# A nanobody against a helix-turn-helix protein

The target was a DNA-binding helix-turn-helix protein from Eubacteriales.

Target sequence: MNLPVIEAERIKRGVSRDGLASLLGVSRRTIQNWQNGTTDMPLSKLVCLSKEWGCSVDYLLGIQPDQTGA

Starting nanobody, numbered sequentially along the chain: EVQLVESGGGLVQPGGSLRLSCAASGVTSGVVLVGWFRQAPGKGREFVATHLNYGRVRRTNYADSVKGRFTISRDNAGNSVYLQMNSLRAEDTAVYYCLFLQISPRDSSSLESYWGQGTQVTVSS

The two are predicted to dock like this:
């Protein structure tokens, strides 16, 4: 599962793949495996990212259009 | 293969306007994000304007420093993305890059990002 909204947010925020790996406490290879769909992001990491970026989980999954806050 | 060509940069006085264009070839219907980023000398690349379209999410975002002055748009027929820049200031001087993010046409579980080569915008009296 590649989660395109997460990749779009990473790019917008100027966060490198290494930077995302550090933020989530995983290896760069783990990030690459999520992005190419080899493995799925764990729910605990999705929640972590939601808190770190101030984005709802539904927004990060692409299933809810509304996100409050700039 | 997606290829991006930026144009429309140049030298302009403060208060002036420019319209940047990004012509994309090889783009498919799987485009998730289009955007403009800029990099001033000695600084990192920063977000300027993006349009996100994936699932139920459709969102346009602008950096606070350009809100109300810059407008991103897309020509649906021609696979071109534009940045209308009004009321330009010296702080807008930078190389501007366009970005496309798409779902791979060969593997829908993969994402592909493409950057243009950049176009210089200089705002100086």
């Amino acid at each position: 599962m590649n989660l395109p909204v997460i990749e779009a947010e990473r790019i917008k925020r100027g966060v490198s793949r290494d930077g995302l790996a550090s933020l989530l406490g995983v290896s760069r290879r783990t990030i690459q495996n999520w992005q190419n769909g080899t493995t799925d992001m764990p729910l605990s990491k999705l929640v972590c990212l939601s808190k770190e970026w101030g984005c709802s989980v539904d927004y990060l999954l692409g299933i809810q259009p509304d996100q409050t806050g700039a | 293969e997606v290829q991006l060509v930026e144009s429309g940069g140049g030298l302009v006085q403060p208060g002036g306007s420019l319209r940047l264009s990004c012509a994309a070839s090889g783009v498919t219907s799987g485009v998730v994000l289009v955007g403009w980023f800029r990099q001033a000398p000695g600084k990192g690349r920063e977000f300027v304007a993006t349009h996100l379209n994936y699932g139920r999410v459709r969102r346009t975002n602008y950096a606070d420093s350009v809100k109300g002055r810059f407008t991103i748009s897309r020509d649906n027929a021609g696979n071109s993305v534009y940045l209308q820049m009004n009321s330009l200031r010296a702080e807008d001087t930078a190389v501007y890059y366009c970005l496309f993010l798409q779902i791979s046409p060969r593997d829908s579980s993969s994402l592909e990002s493409y950057w243009g080569q950049g176009t210089q915008v200089t705002v100086s009296s």

All structures and effects on binding described here came from computational prediction, not from laboratory measurement.

## CDR1 and CDR2

Following G55T, the binder was predicted to bind about as strongly as before. The CDR2 glycine had only grazed target G62, whereas threonine hydrogen-bonded to its backbone. However, binder R56 lost its own backbone bond to G62 and its contact with target I63, so gain and loss may have cancelled. The starting design remained the running best.

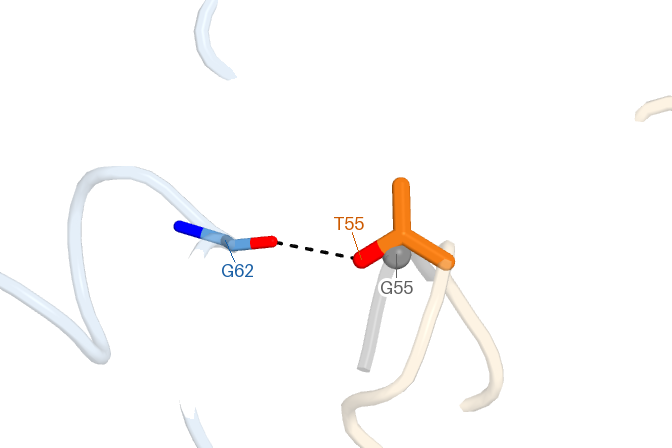
G55T beside target G62, with the old side chain in gray, the new one in orange and target residues in blue. Throughout, dashed lines are the polar contacts of just the one model drawn; the discussion ignores those that don't recur across predictions.

There was reason to expect that Y54F, also in CDR2, made binding neither stronger nor weaker. Phenylalanine lay against target P4, V5 and G62 just as tyrosine had, suggesting that the hydroxyl added little. Tyrosine was retained.

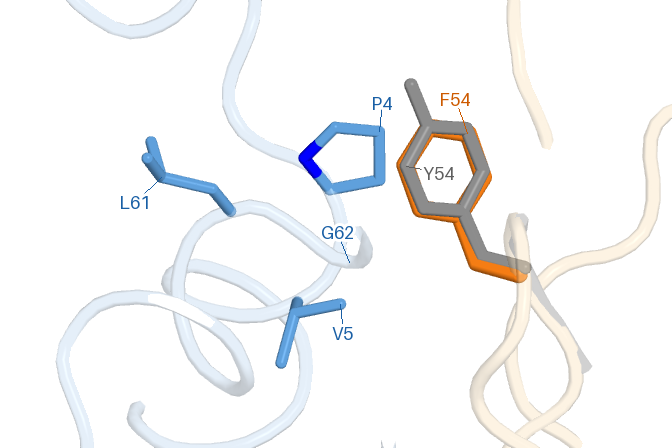
Y54F with target P4, V5, L61 and G62.

From what the model said, L33S in CDR1 likely had little effect on binding. Leucine had rested on target A8, which the shorter serine scarcely reached, and binder L101 lost contact with target I11. Neither contact seemed essential, but the mutation was not kept.

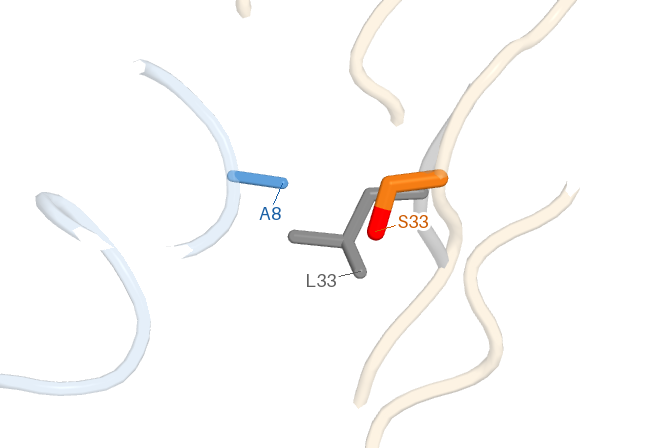
L33S facing target A8.

Variant V57S was annotated as affinity-enhancing in the prediction and became the running best. Serine preserved this CDR2 position's contacts with target Y59 and G62 and added a hydrogen bond to the Y59 backbone. A small hydroxyl side chain can satisfy a backbone polar group where valine cannot, which may explain the gain. Elsewhere, binder L52 reached target A8, while binder L111 left target N2.

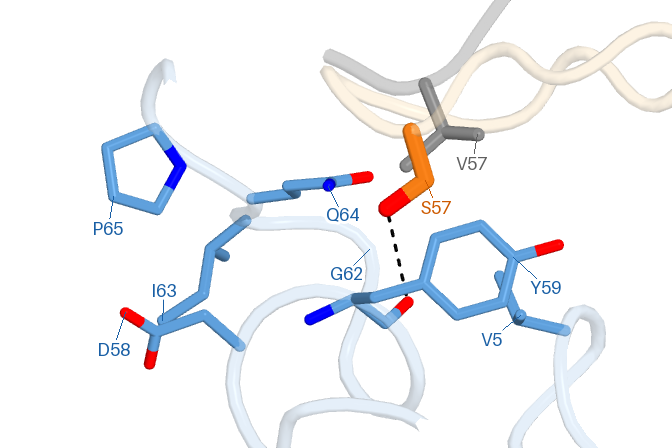
V57S among target V5, D58, Y59 and G62.

## CDR3 and the target's N-terminal region

Following G30N/S108P/S109N, predicted binding was essentially unchanged, and the variant was set aside. Position 30 in CDR1 made no lasting target contact with either residue. In CDR3, proline preserved the backbone hydrogen bond from position 108 to target N2. Binder S109 had bonded to target N2 and the N36 backbone, whereas asparagine merely brushed that region, apparently at little cost.

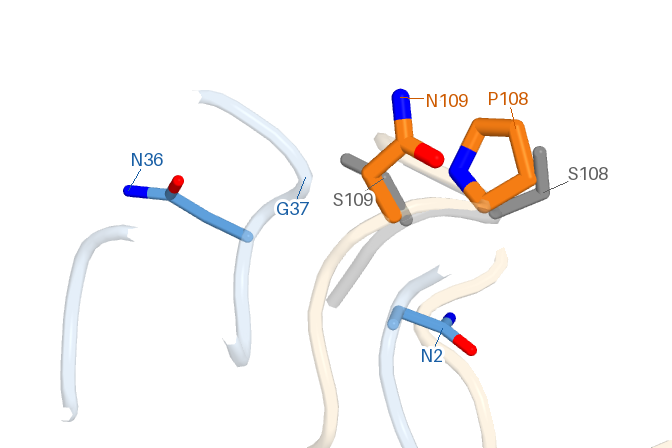
S108P and S109N near target N2, N36 and G37.

There was reason to expect that L101I made binding weaker, so leucine stayed. It had covered E7, A8 and I11 on a target helix, while isoleucine retained only I11. Binder L52 also left A8, and binder S109 lost its bond to target N36, although binder S108 gained a backbone bond to target M1. Isoleucine branches closer to the backbone, so shape probably mattered here as well as hydrophobicity.

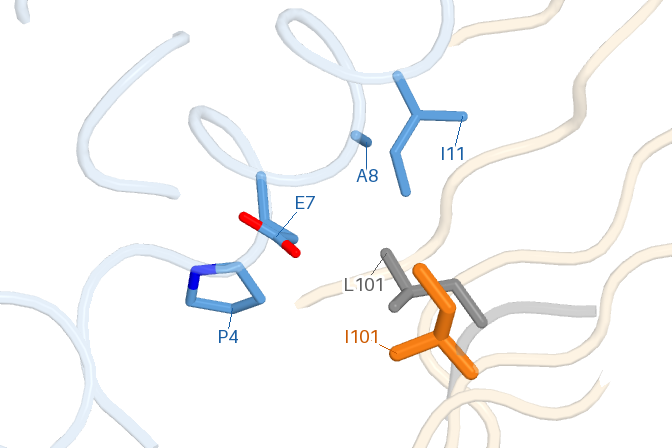
L101I with target P4, E7, A8 and I11.

From what the model said, S109N alone likely left binding unchanged. This time asparagine kept the backbone hydrogen bond to target N2, but serine's bond to the target N36 backbone was again lost. That bond therefore looked dispensable. The running best did not change.

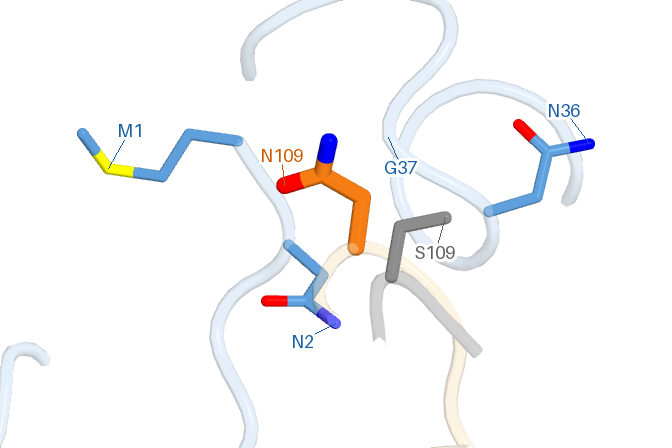
S109N near target M1, N2, N36 and G37.

Variant S57T/S109Y/S113K was predicted to be affinity-lowering and was dropped. Threonine reproduced the contacts of binder S57. Tyrosine exchanged the hydrogen bonds of binder S109 for packing against target M1, N2, N36 and G37. Lysine at CDR3 position 113 settled on target I11, which serine had hardly reached, while binder L99 lost that contact. Losing this hydrophobic pairing may have hurt, but no mutation could be singled out.

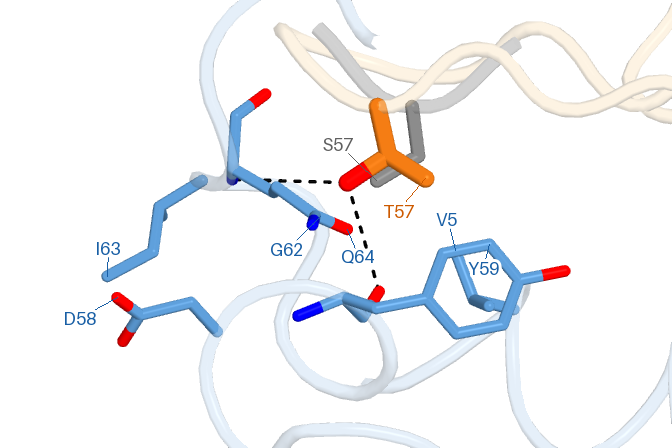
S57T among target V5, D58, Y59 and G62.

Following Y54M/L101D/S113V, the binder was predicted to bind far more weakly, and the variant was discarded. No reliable complex emerged, so new contacts could not be read. Methionine removed the ring that had lain over target P4 and V5, and valine replaced a serine at the edge of target I11. Aspartate put a negative charge where leucine had met target E7, A8 and I11, a plausible but unisolated cause.

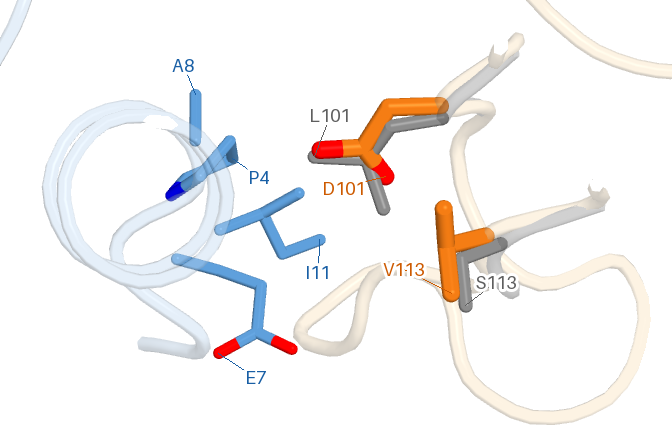
L101D and S113V laid onto the earlier design's pose, with target P4, E7, A8 and I11.

## CDR2 and the target segment from Y59 to Q64

There was reason to expect that N53S/R56Y/L111T made binding stronger, and this variant became the running best. Position 53 had no persistent target contact before or after. Tyrosine at 56 kept the backbone bond to target G62 and extended its packing from I63 to Q64, as a broad ring can along a loop. In CDR3, threonine at 111 held target P4 but gave up E7. Binder I103 also reached P4, while binder S57 left G62. Which mutation produced the gain was unresolved.

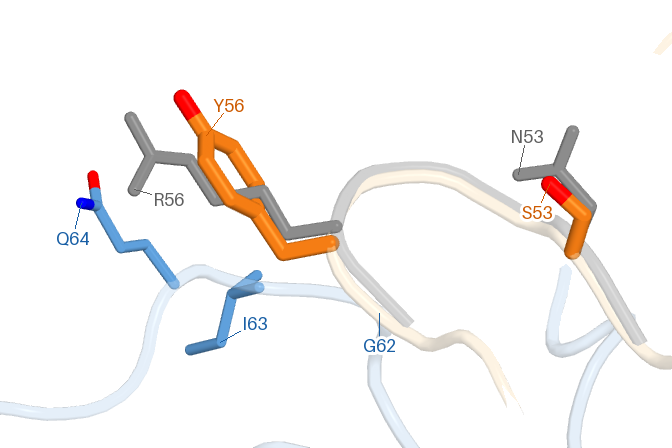
R56Y and N53S with target G62, I63 and Q64.

From what the model said, S57R likely diminished binding greatly, so serine stayed. Arginine still lay against target Y59, reached P65 and bonded to the I63 backbone, but serine's bond to the Y59 backbone vanished. Binder Y56 lost its backbone bond to target G62, and binder L33 and L52 left target I11 and A8, respectively. A new hydrogen bond from binder N61 to target K12 did not compensate. The long side chain probably disturbed the seating of CDR2.

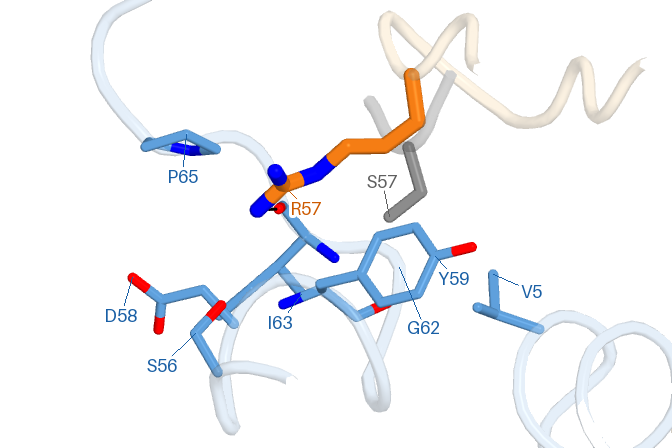
S57R among target Y59, G62, I63 and P65.

Variant L52W/Y56H/S109Q was computed to be sharply affinity-lowering and was not kept. It gave no dependable pose. Binder L52 had fitted against target V5, A8 and Y59, where tryptophan may have been too bulky. Histidine also shrank the ring beside target I63 and Q64, while glutamine replaced a serine that by then only skimmed the target. Their separate effects were unknown.

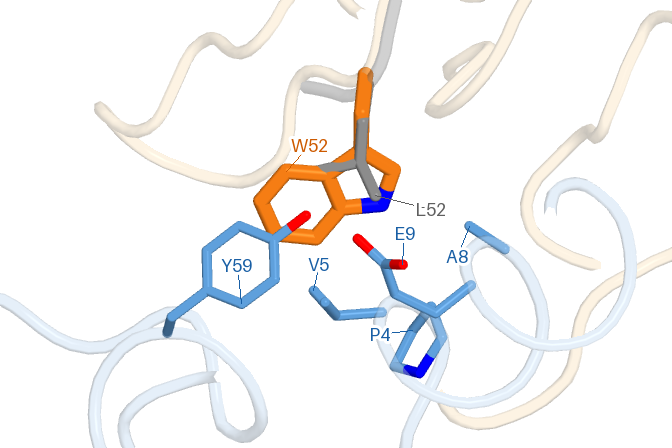
L52W laid onto the earlier design's pose, with target V5, A8, E9 and Y59.

Following Y56S/R59F/T111F, predicted binding was much weaker, and the running best stood. The model could not place the variant with confidence. Serine removed the ring next to target I63 and Q64, while phenylalanines replaced binder R59 against target Y59 and binder T111 against target P4. Lost packing or crowding could each have contributed.

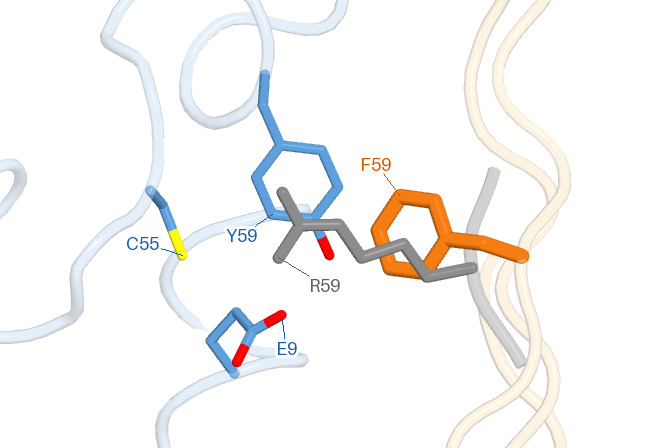
R59F laid onto the earlier design's pose, with target E9, C55 and Y59.

## Around target P4, I11 and N36

There was reason to expect that Y54W/S109N/S113T left binding about the same, and it was not adopted. Tryptophan still covered target P4 and V5, though no longer G62. Asparagine at 109 stayed as peripheral as serine, and threonine at 113 made firmer contact with target I11. Together with Y54F, this suggested that position 54 accepted different aromatic rings.

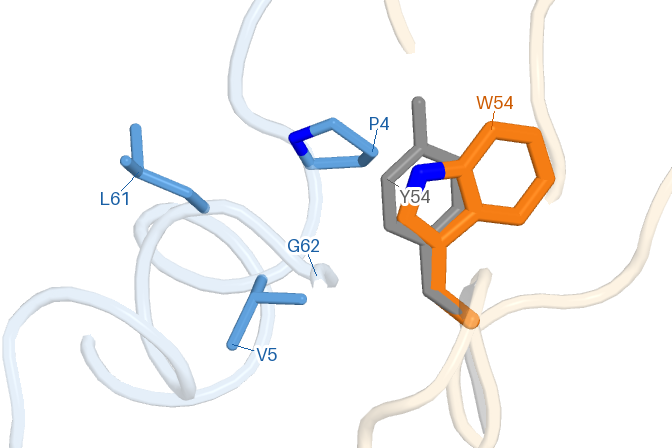
Y54W with target P4, V5, L61 and G62.

From what the model said, S57E/L101S/T111V likely weakened binding severely, and it too was dropped. No trustworthy pose remained. Glutamate replaced the small serine bonded to the target Y59 backbone, serine removed leucine's cover over target E7, A8 and I11, and valine replaced threonine beside target P4. The first two changes affected positions already seen to be sensitive, making them the likelier causes.

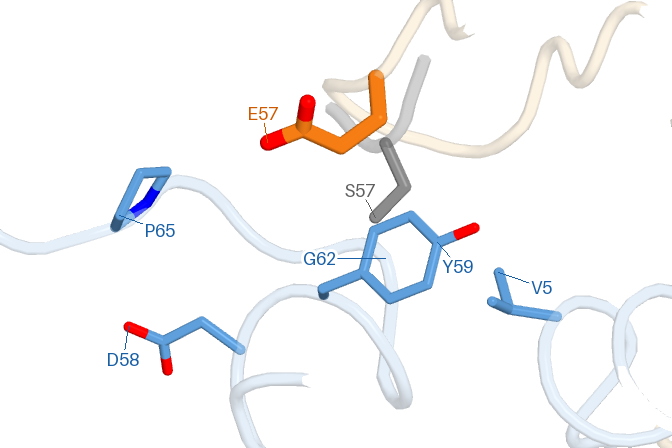
S57E laid onto the earlier design's pose, with target V5, D58, Y59 and G62.

Variant S108P was annotated as affinity-preserving in the prediction and was not carried forward. Proline, like serine, formed a backbone hydrogen bond to target N2. Because the contact used the main chain, the side chain apparently mattered little.

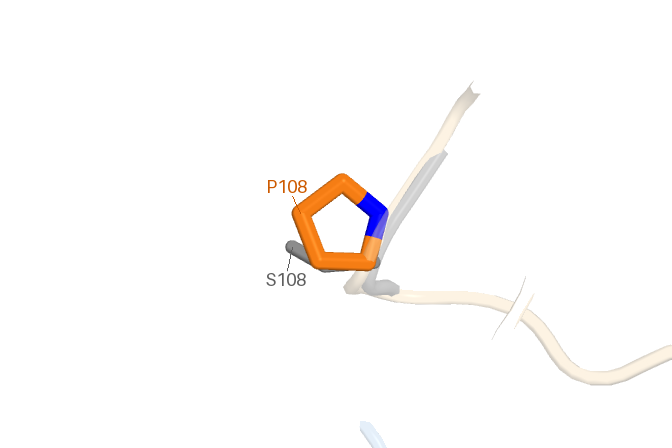
S108P, with no target residue close enough to be drawn.

Following Y56F/L99D/T111G, the binder was predicted to bind far more weakly, leaving the running best in place. No convincing complex was obtained. Phenylalanine removed only a hydroxyl near target I63 and Q64, whereas glycine removed the side chain touching target P4. Aspartate replaced the CDR3 leucine resting on target I11. Burying a charge there would be costly, although this step did not isolate that effect.

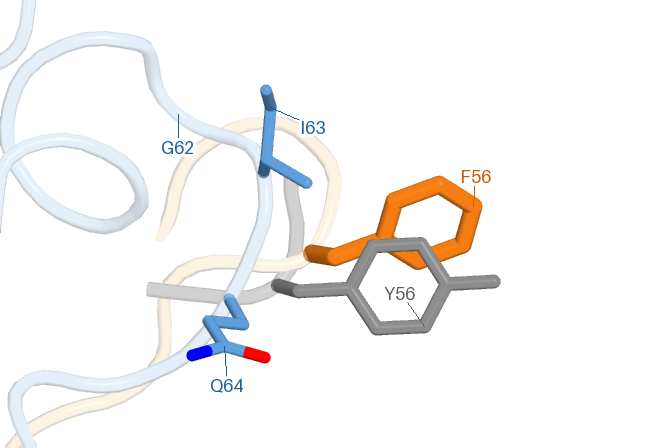
Y56F with target G62, I63 and Q64.

There was reason to expect that L33F/D107N/S110T made binding stronger, and it became the running best. Phenylalanine at 33 kept target A8 but not I11. In CDR3, asparagine at 107 lightly met target N36, where aspartate had made no stable contact. Binder S110 had only grazed target N2 and Q35, whereas threonine formed a backbone hydrogen bond to N2 and lay against N36. This closer CDR3 fit may have outweighed the contacts lost by binder V32, L52 and L101 with target P4, A8 and I11, respectively, but the credit could not be divided.

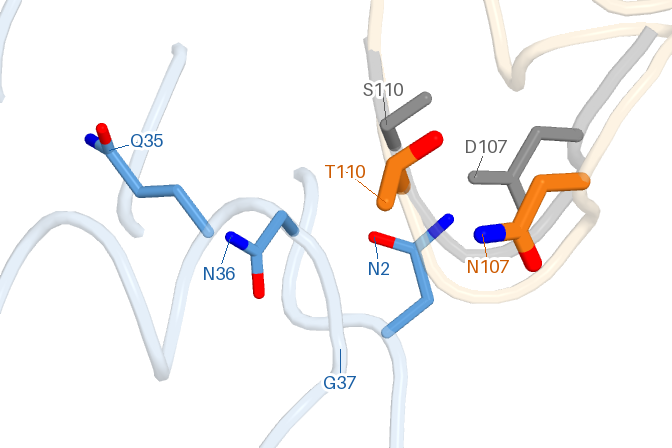
S110T and D107N near target N2, Q35, N36 and G37.

## The interface as a whole

The best design overall carried L33F/N53S/R56Y/V57S/D107N/S110T/L111T. It had a confidently modelled interface and was predicted to bind far more strongly than the starting nanobody.

Final sequence: EVQLVESGGGLVQPGGSLRLSCAASGVTSGVVFVGWFRQAPGKGREFVATHLSYGYSRRTNYADSVKGRFTISRDNAGNSVYLQMNSLRAEDTAVYYCLFLQISPRNSSTTESYWGQGTQVTVSS

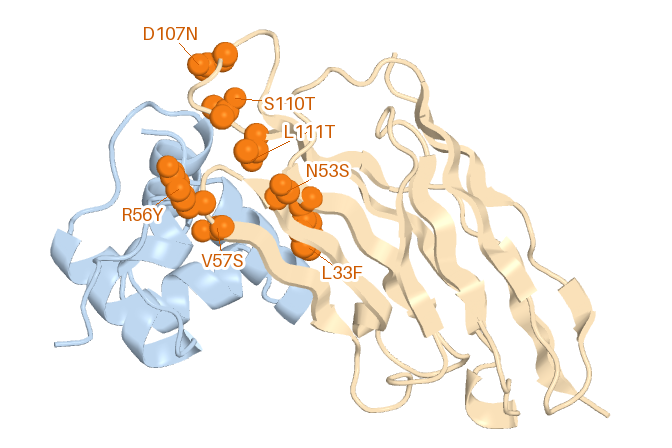
The final complex, with the target in pale blue, the binder in pale orange and side chains that differ from the start as orange spheres.

The predictions favored mainly hydrophobic cover over the target helix from P4 to K12. Binder L101 met E7 and A8, where leucine outperformed isoleucine, and F33 also met A8. Binder L99 and framework F37 and W115 covered I11, while F37, F47 and N61 met K12. An aromatic residue at 54, with I103 and T111, covered P4.

Around target Y59 to Q64, they favored a small hydrogen-bonding serine at binder position 57, accompanied by L52 and R59 against Y59, and Y56 bonded through its backbone to G62. Near target N2 and N36, they favored backbone bonds from binder positions 108 and 110, with 108 tolerating proline and 109 asparagine.

The clearest changes to avoid were arginine at binder position 57 and isoleucine at 101. Aspartate at 99 or 101, serine at 101, glutamate at 57 and tryptophan at 52 also looked unfavorable, though only as parts of combined mutations.